User: The target is a ParE-like toxin domain-containing protein.

Target sequence: MIPAKVQRKAKAILHLYAQKEVQPRKLAGGLGLALEVGYRWRLLSRDKGATWDLVSHERYNKLTRGKKPRTMR

Starting antibody Fv, numbered sequentially along each chain: VH: QVQLVQSGAEVKKPGASVKVSCKASGYTFTPYFINWVRQAPGQGLEWMGWIFPARGITDYAQKVQGRVTMTADTSTSTAYMDLRSLRSDDTAVYYCARARYSRPSYRMDVWGQGTTVTVSS VL: DIVMTQTPLSLSVTPGQPASISCKSSQSLQYDDTNHLLYWYLQKPGQPPQLLIYEASNRFSGVPDRFSGSGSGTDFTLKISRVEAEDVGIYYCMQQRQEPRTFGQGTKVEIK

This is the structural model for those sequences.
């Protein structure tokens, strides 16, 4: 379940993206765009910023692992 | 010049409320978060929460949840912190600080001058 | 909550001499391979805090190069290579790795 405070912060970050105040990370291999929402959450877009999914860091890693170097620990 | 100017000192009795204002000038207000941080006499700094004025989105520290309301008026570039049910341990200097999201964090780079709130019977 | 512990709590320094302040966190402040969400502030007498160092090691705009931050994981250090009279005040570390954001208890720096 996504905590309400994470959803609120995500909405603020998406507002900033829409105002061109933040630049998302471009994922290698054309996998899309990402914005961080704290340490444990990510916003992921696969349609060039038209829509965004709020996903856990674990799910984000799973969605991106097969085409990118593994995250170092 | 970038400034945050806060309202003046307040003396309150326990059980009262206080509303501190924080007027921004010299920059575009809406892309910034406003944080509130307080400092009890002779103590360190304690974060109270933030507001994102462009959308009215807030998040409060657990310790003050239920007693605090943070608001903003974008037409006047002013943020407000309203603390209710005051106790003597709410005696502190209250600061506002702007923060811009610059991935991965929110740097509190400009602070207001502080507002002294004294709660005594 | 992440507890931030500073040592020493007080320093008295001869002008021109170095100073070093330690900040330890109860949990790792690492965000990714390169970033640690650790911040240093200076509160000069009678003034609000001002940002010195962001993300452990980056000097904020206008901060003299005699200030440097270092560290990783749970252990961080602020160094002042040559203390000047204008450096007097209370230094705080702060973390943003986890809410609530928390500060160290402060280190008061004075000139002898």
């Amino acid at each position: 379940m996504i905590p309400a405070k994470v959803q609120r912060k995500a909405k603020a970050i998406l507002h900033l993206y829409a105002q061109k105040e933040v630049q998302p990370r471009k994922l290698a291999g054309g996998l899309g765009l990402a914005l961080e929402v704290g340490y444990r959450w990510r916003l992921l877009s696969r349609d060039k910023g038209a829509t965004w999914d709020l996903v856990s860091h674990e799910r984000y890693n799973k969605l991106t692992r097969g085409k990118k170097p593994r995250t170092m620990r | 010049q970038v400034q945050l100017v806060q309202s003046g000192a307040e003396v309150k009795k326990p059980g009262a409320s206080v509303k501190v204002s924080c007027k921004a000038s010299g920059y575009t207000f809406t892309p910034y978060f406003i944080n509130w941080v307080r400092q009890a006499p002779g103590q360190g700094l304690e974060w109270m929460g933030w507001i994102f004025p462009a959308r009215g989105i807030t998040d409060y520290a657990q310790k003050v949840q239920g007693r605090v309301t943070m608001t903003a008026d974008t037409s006047t570039s002013t943020a407000y912190m309203d603390l209710r049910s005051l106790r003597s341990d709410d005696t502190a200097v209250y600061y506002c600080a702007r923060a811009r999201y610059s991935r991965p964090s929110y740097r509190m780079d400009v602070w207001g001058q502080g507002t002294t709130v004294t709660v005594s019977s | 909550d992440i507890v931030m512990t500073q040592t020493p709590l007080s320093l008295s320094v001869t002008p021109g001499q170095p100073a070093s302040i330690s900040c330890k966190s109860s949990q790792s402040l690492q965000y990714d391979d390169t970033n640690h969400l650790l911040y240093w502030y200076l509160q000069k007498p009678g003034q609000p805090p001002q940002l010195l160092i962001y993300e452990a090691s980056n000097r904020f705009s206008g901060v003299p190069d005699r200030f440097s931050g270092s560290g990783s994981g749970t252990d961080f250090t602020l160094k002042i290579s040559r203390v000047e009279a204008e450096d007097v005040g209370i230094y705080y570390c702060m973390q943003q790795r986890q809410e609530p954001r928390t500060f160290g208890q402060g280190t008061k720096v004075e000139i002898k």

All structures and binding effects here are computed, not measured.

What does VH P104G do?

Reply: Predicted affinity is much higher. The proline in CDR-H3 has no steady target contact, and glycine only grazes target E36. VL Y31 gains packing against target G38, while VH R103 stops packing against E36. Since glycine adds so little contact, the benefit may come from freeing a loop that proline constrains. This design becomes the template.

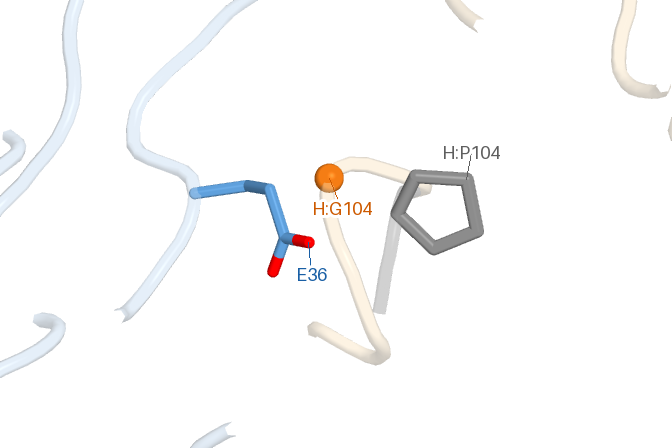
VH P104G near target E36, with the old side chain gray, the new one orange and target residues blue. Here and below, any dashes link polar atoms that lie close in one sampled model; only those that persist from model to model count as bonds in the text.

User: What about VH R103L with VL Y31N?

Reply: This design comes out far behind in the prediction. In CDR-H3, R103 forms a salt bridge with target E36 and lies against target R25 despite their like charges; leucine hardly reaches either. In CDR-L1, asparagine hydrogen-bonds to E36 but gives up the tyrosine's packing across target E36, G38 and Y39. Either loss could be responsible.

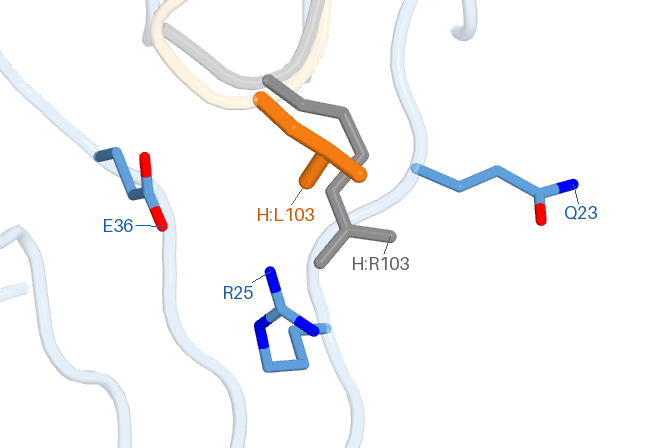
VH R103L with target Q23, R25 and E36.

User: And VH R103S with VL Q98K?

Reply: Predicted affinity is lower than the template's. Serine loses the salt bridge to target E36, although VL Y31 gains a hydrogen bond to that residue. Neither glutamine nor lysine at VL 98, in CDR-L3, contacts the target steadily, so the missing arginine is the likelier cause.

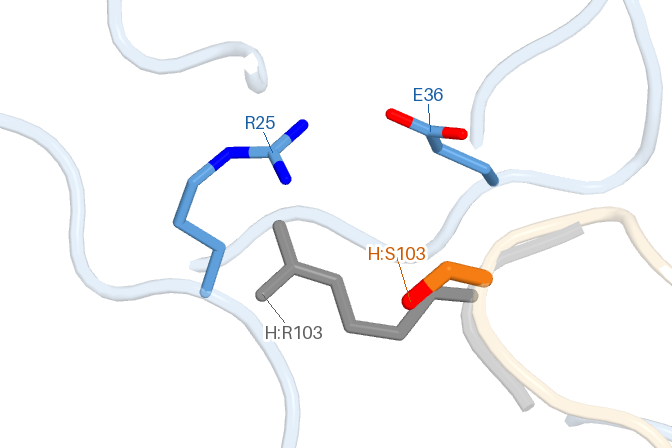
VH R103S with target R25 and E36.

User: How do VH R55Q and VH D59L fare together?

Reply: They come out far behind in the prediction. Both sit in CDR-H2. Glutamine rests against target H15 as arginine does. Leucine packs against target K5 and K9 but cannot replace the aspartate's salt bridges to K5 and R8, which probably matters more. The backbone hydrogen bond from VH Y60 to K5 also disappears.

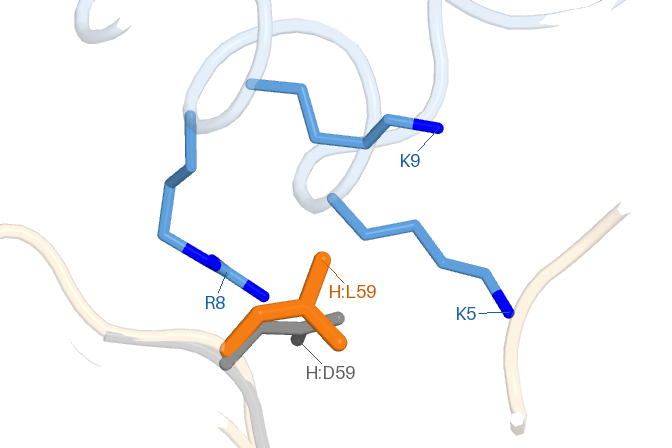
VH D59L with target K5, R8 and K9.

User: What happens with VH R55E and VL Y31F?

Reply: The pair has lower predicted affinity. Glutamate stays against target H15 and adds a hydrogen bond to it, while phenylalanine keeps the tyrosine's contacts with target E36, G38 and Y39. VH Y60 loses its backbone hydrogen bond to target K5, but otherwise the contacts do little to explain the drop.

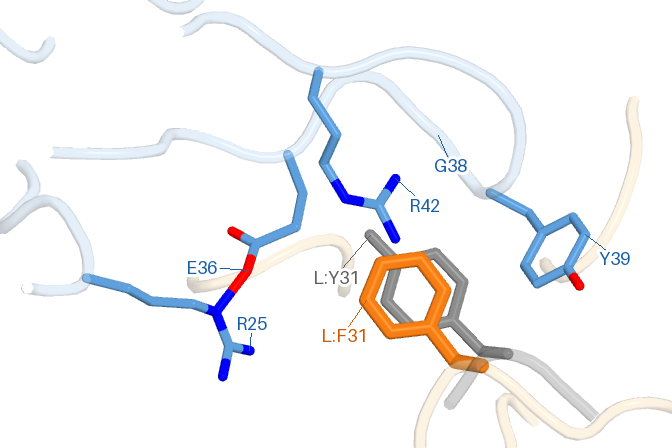
VL Y31F with target R25, E36, G38, Y39 and R42.

User: What about VH F52A with VL R97S?

Reply: Predicted affinity is much lower. The F52 ring in CDR-H2 covers A12, H15 and L16 on a target helix, whereas alanine just brushes A12. In CDR-L3, serine loses the arginine's packing against target Y39. Both edits strip away contact surface, and their costs cannot be separated.

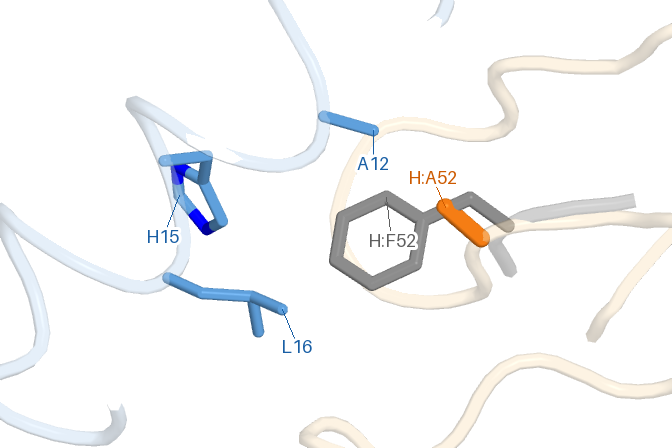
VH F52A with target A12, H15 and L16.

User: And VH T58A with VL Y31F?

Reply: This design comes out ahead in the prediction and becomes the template. In CDR-H2, threonine's backbone hydrogen bond to target R8 gives way to a faint contact. Phenylalanine again keeps the packing across target E36, G38 and Y39, and nearby VL D32 gains a salt bridge to target R25. That bridge may help, but neither edit can take the credit alone.

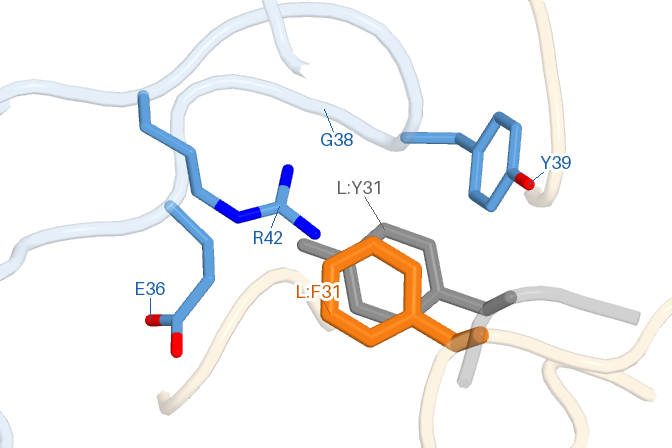
VL Y31F with target E36, G38, Y39 and R42.

User: What does VH Y101F do?

Reply: It comes out far behind in the prediction, and the antibody cannot be placed reliably on the target. This CDR-H3 tyrosine nestles among target I13, L16, V22 and E36 and hydrogen-bonds to the E36 backbone. Phenylalanine lacks only the hydroxyl, which suggests that this bond anchors the ring in its largely hydrophobic site.

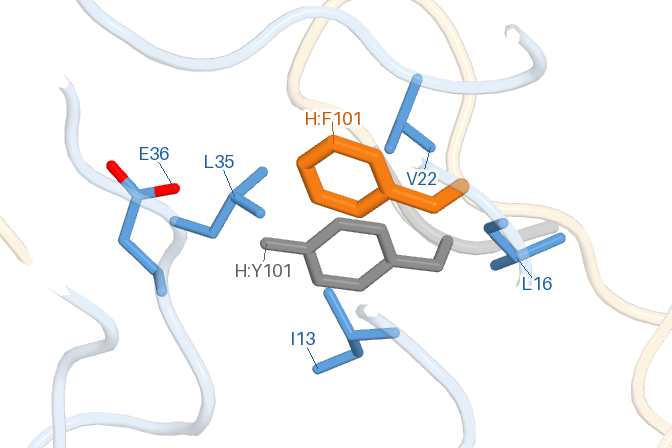
VH Y101F laid onto the template's pose, with target I13, L16, V22, L35 and E36.

User: How about VH A54K?

Reply: Predicted affinity is much lower, with no dependable binding geometry. In the template, this CDR-H2 alanine sits against target H15. A long, charged lysine may not fit where a methyl group does, though there are no reliable new contacts to confirm that.

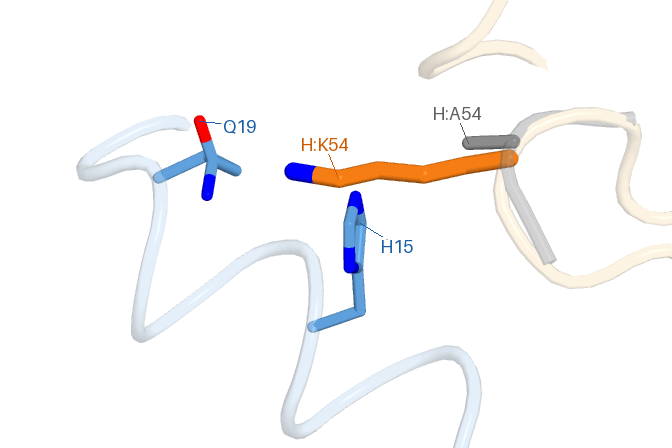
VH A54K laid onto the template's pose, with target H15 and Q19.

User: What about VH Y106L with VL F31Y?

Reply: The pair comes out behind in the prediction. Leucine in CDR-H3 loses the tyrosine's packing against target K9. The restored VL tyrosine hydrogen-bonds to target E36 but no longer covers G38. VH Y101 also loses contact with target L16 and V22, and that looser hydrophobic packing may outweigh the polar gains.

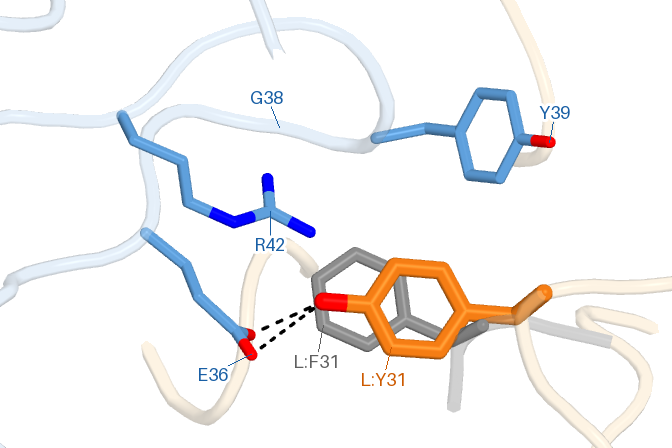
VL F31Y with target E36, G38, Y39 and R42.

User: And VH W50E with VH Y106K?

Reply: Predicted affinity is much lower, and no convincing complex emerges. W50 in CDR-H2 and Y106 in CDR-H3 both lie against target K9 in the template. Aromatic rings suit a lysine's hydrocarbon stem as well as its charge, and these charged replacements probably cannot provide the same surface.

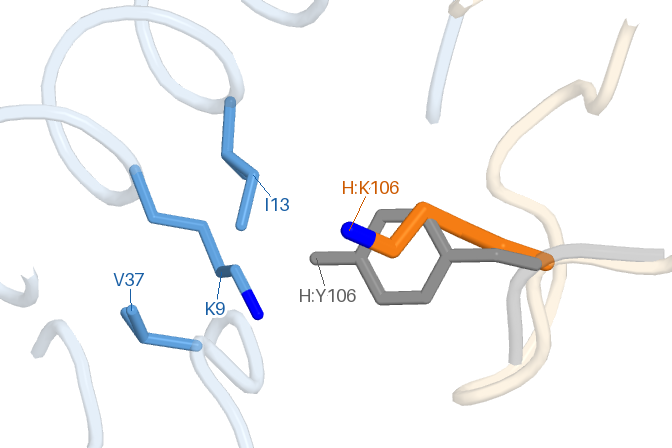
VH Y106K laid onto the template's pose, with target K9, I13 and V37.

User: How does VH Y106L do with VL N35R?

Reply: Predicted affinity is higher, and both edits join the template. Leucine keeps only a glancing contact with target K9. In CDR-L1, asparagine's light touch on target R25 becomes an equally light one from arginine on target E36. Salt bridges from VL D32 to R25 and VL E99 to K9 are lost, so the contacts do not explain the gain. Arginine may be attracted to E36, but no design isolates that edit.

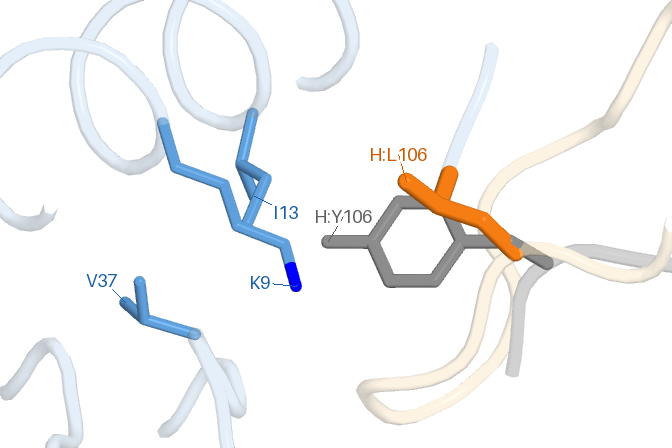
VH Y106L with target K9, I13 and V37.

User: What happens with VH F33L and VH W50D?

Reply: They come out far behind in the prediction, without a trustworthy pose. In the template, F33 in CDR-H1 rests on target A12 and W50 on target K9, about a helical turn apart. Removing both rings plausibly leaves that helix face poorly supported, though either edit might dominate.

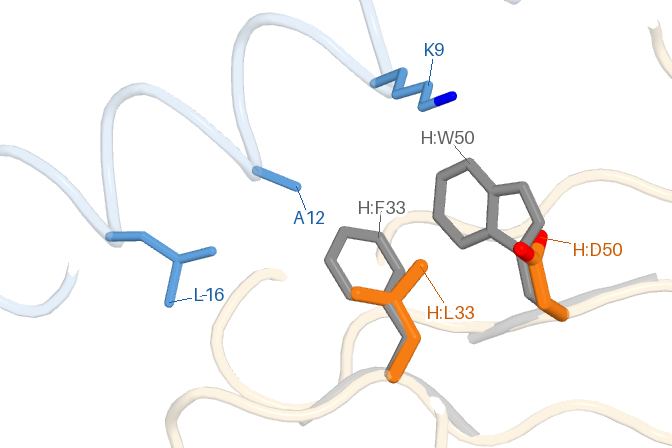
VH F33L and VH W50D laid onto the template's pose, with target K9, A12 and L16.

User: What about VH R103G alone?

Reply: Its predicted affinity is lower. Glycine gives up the salt bridge to target E36 and the packing against target R25, and VH Y101 loses packing with target L16, V22 and E36. The arginine therefore seems both to pair with the target and to help seat its own loop, consistent with the leucine and serine designs.

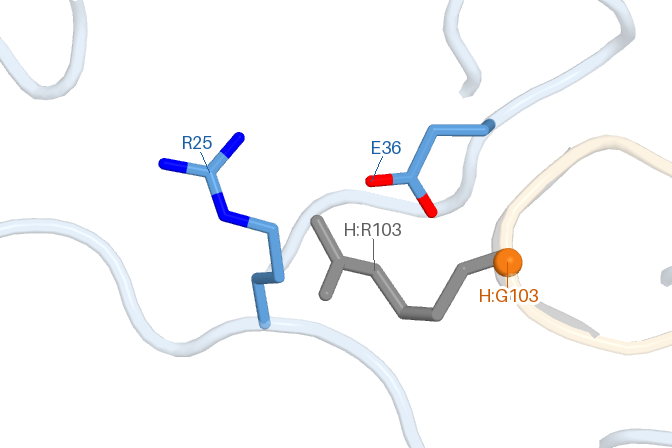
VH R103G with target R25 and E36.

User: And VH I57Y?

Reply: It comes out about level in the prediction, so the template keeps isoleucine. This CDR-H2 residue lies across target R8, K11 and A12, and tyrosine retains K11 and A12. Contacts from VH A54 to target H15 and VH Y101 to target L16 also drop away, yet the larger ring appears tolerated.

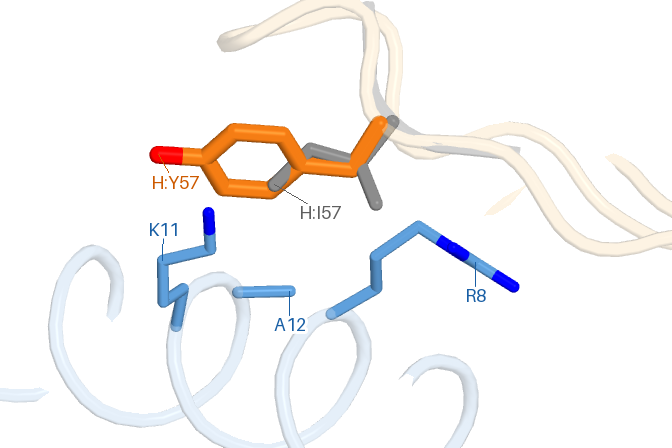
VH I57Y with target R8, K11 and A12.

User: How do VH P31S and VH R100Y fare?

Reply: Predicted affinity is lower. Serine in CDR-H1 keeps the proline's packing against target E21 and adds a hydrogen bond. In CDR-H3, tyrosine loses the arginine's salt bridge to E21 and finds no steady partner. A neutral hydrogen bond may be a poor substitute for that charge pair. VL R35 and VL R101 also end up near like charges, target R25 and K9 respectively.

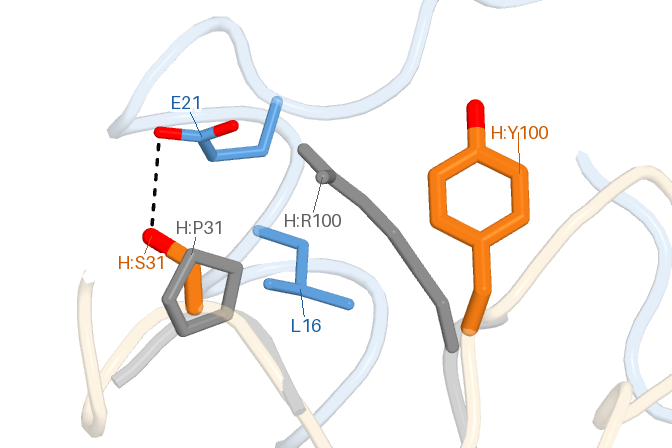
VH P31S and VH R100Y with target L16 and E21.

User: What does VH Y101H do?

Reply: It comes out behind in the prediction. Histidine keeps the hydrogen bond to the target E36 backbone and the contact with target I13, but loses packing against L16, V22 and E36. Taken with the phenylalanine design, this suggests that the site needs both a hydrogen-bond donor and a large ring, and tyrosine supplies both.

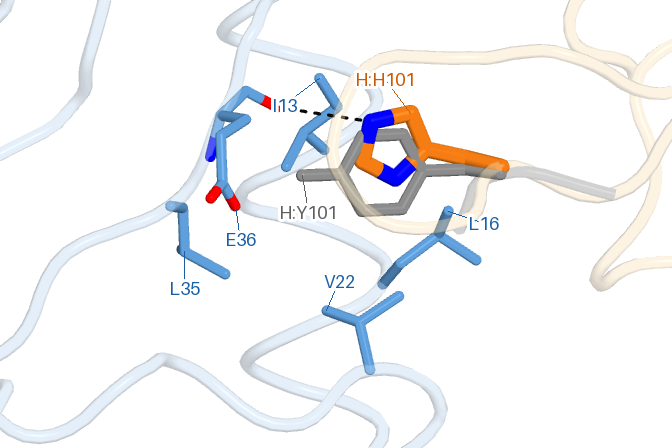
VH Y101H with target I13, L16, V22, L35 and E36.

User: And VH F33D?

Reply: Predicted affinity is much lower, and the antibody's placement becomes uncertain. Phenylalanine covers the methyl group of target A12. Aspartate removes that cover and would put a charge against a nonpolar surface, a likely reason for the drop.

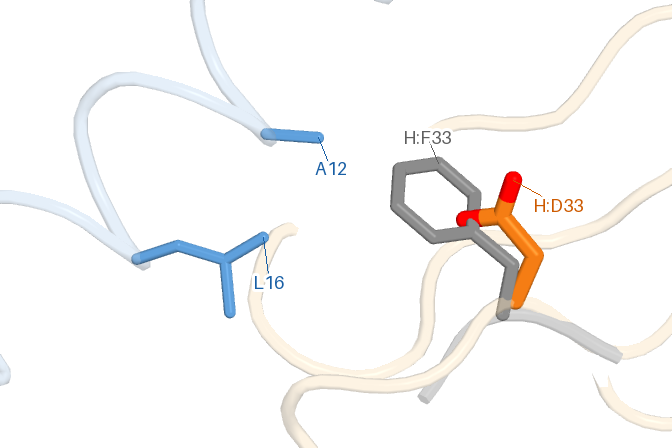
VH F33D laid onto the template's pose, with target A12 and L16.

User: Which design is best overall, and what does this target want from a binder?

Reply: The best carries VH T58A, P104G and Y106L with VL Y31F and N35R. Its predicted affinity is much higher than the starting design's, and its interface is modelled with confidence.

Its sequence: VH: QVQLVQSGAEVKKPGASVKVSCKASGYTFTPYFINWVRQAPGQGLEWMGWIFPARGIADYAQKVQGRVTMTADTSTSTAYMDLRSLRSDDTAVYYCARARYSRGSLRMDVWGQGTTVTVSS VL: DIVMTQTPLSLSVTPGQPASISCKSSQSLQFDDTRHLLYWYLQKPGQPPQLLIYEASNRFSGVPDRFSGSGSGTDFTLKISRVEAEDVGIYYCMQQRQEPRTFGQGTKVEIK

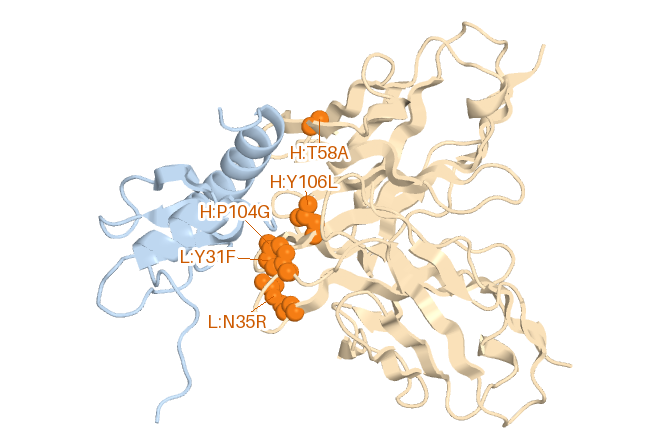
The whole final complex, with the target pale blue, the binder pale orange and side chains that differ from the start as orange spheres.

The predictions favor aromatic cover for the target's helical face, with VH W50 against K9, VH F33 against A12 and VH F52 across A12, H15 and L16. They favor tyrosine at VH 101, which packs among target I13, L16 and V22 while hydrogen-bonding to the E36 backbone, and a ring at VL 31 over target E36, G38 and Y39.

Around this packing they favor complementary charges: VH D59 for target K5 and R8, VH R100 for target E21 and VH R103 for target E36. The final model also pairs VL D33 with target K68 and VL E99 with target K5, and sets VL R97 against target Y39. It shows the backbone hydrogen bond from VH 58 to target R8 even with alanine there.

Small residues are preferred at VH 54 and VH 104, alanine and glycine respectively, while VH 57 accepts isoleucine or tyrosine. The predictions disfavor lysine at VH 54, proline at VH 104, losing the hydroxyl at VH 101, putting acids in place of the rings at VH 33 and 50, and removing the VH salt bridges. The evidence is firmest at VH 33, 54, 101, 103 and 104, where single edits isolate the effect.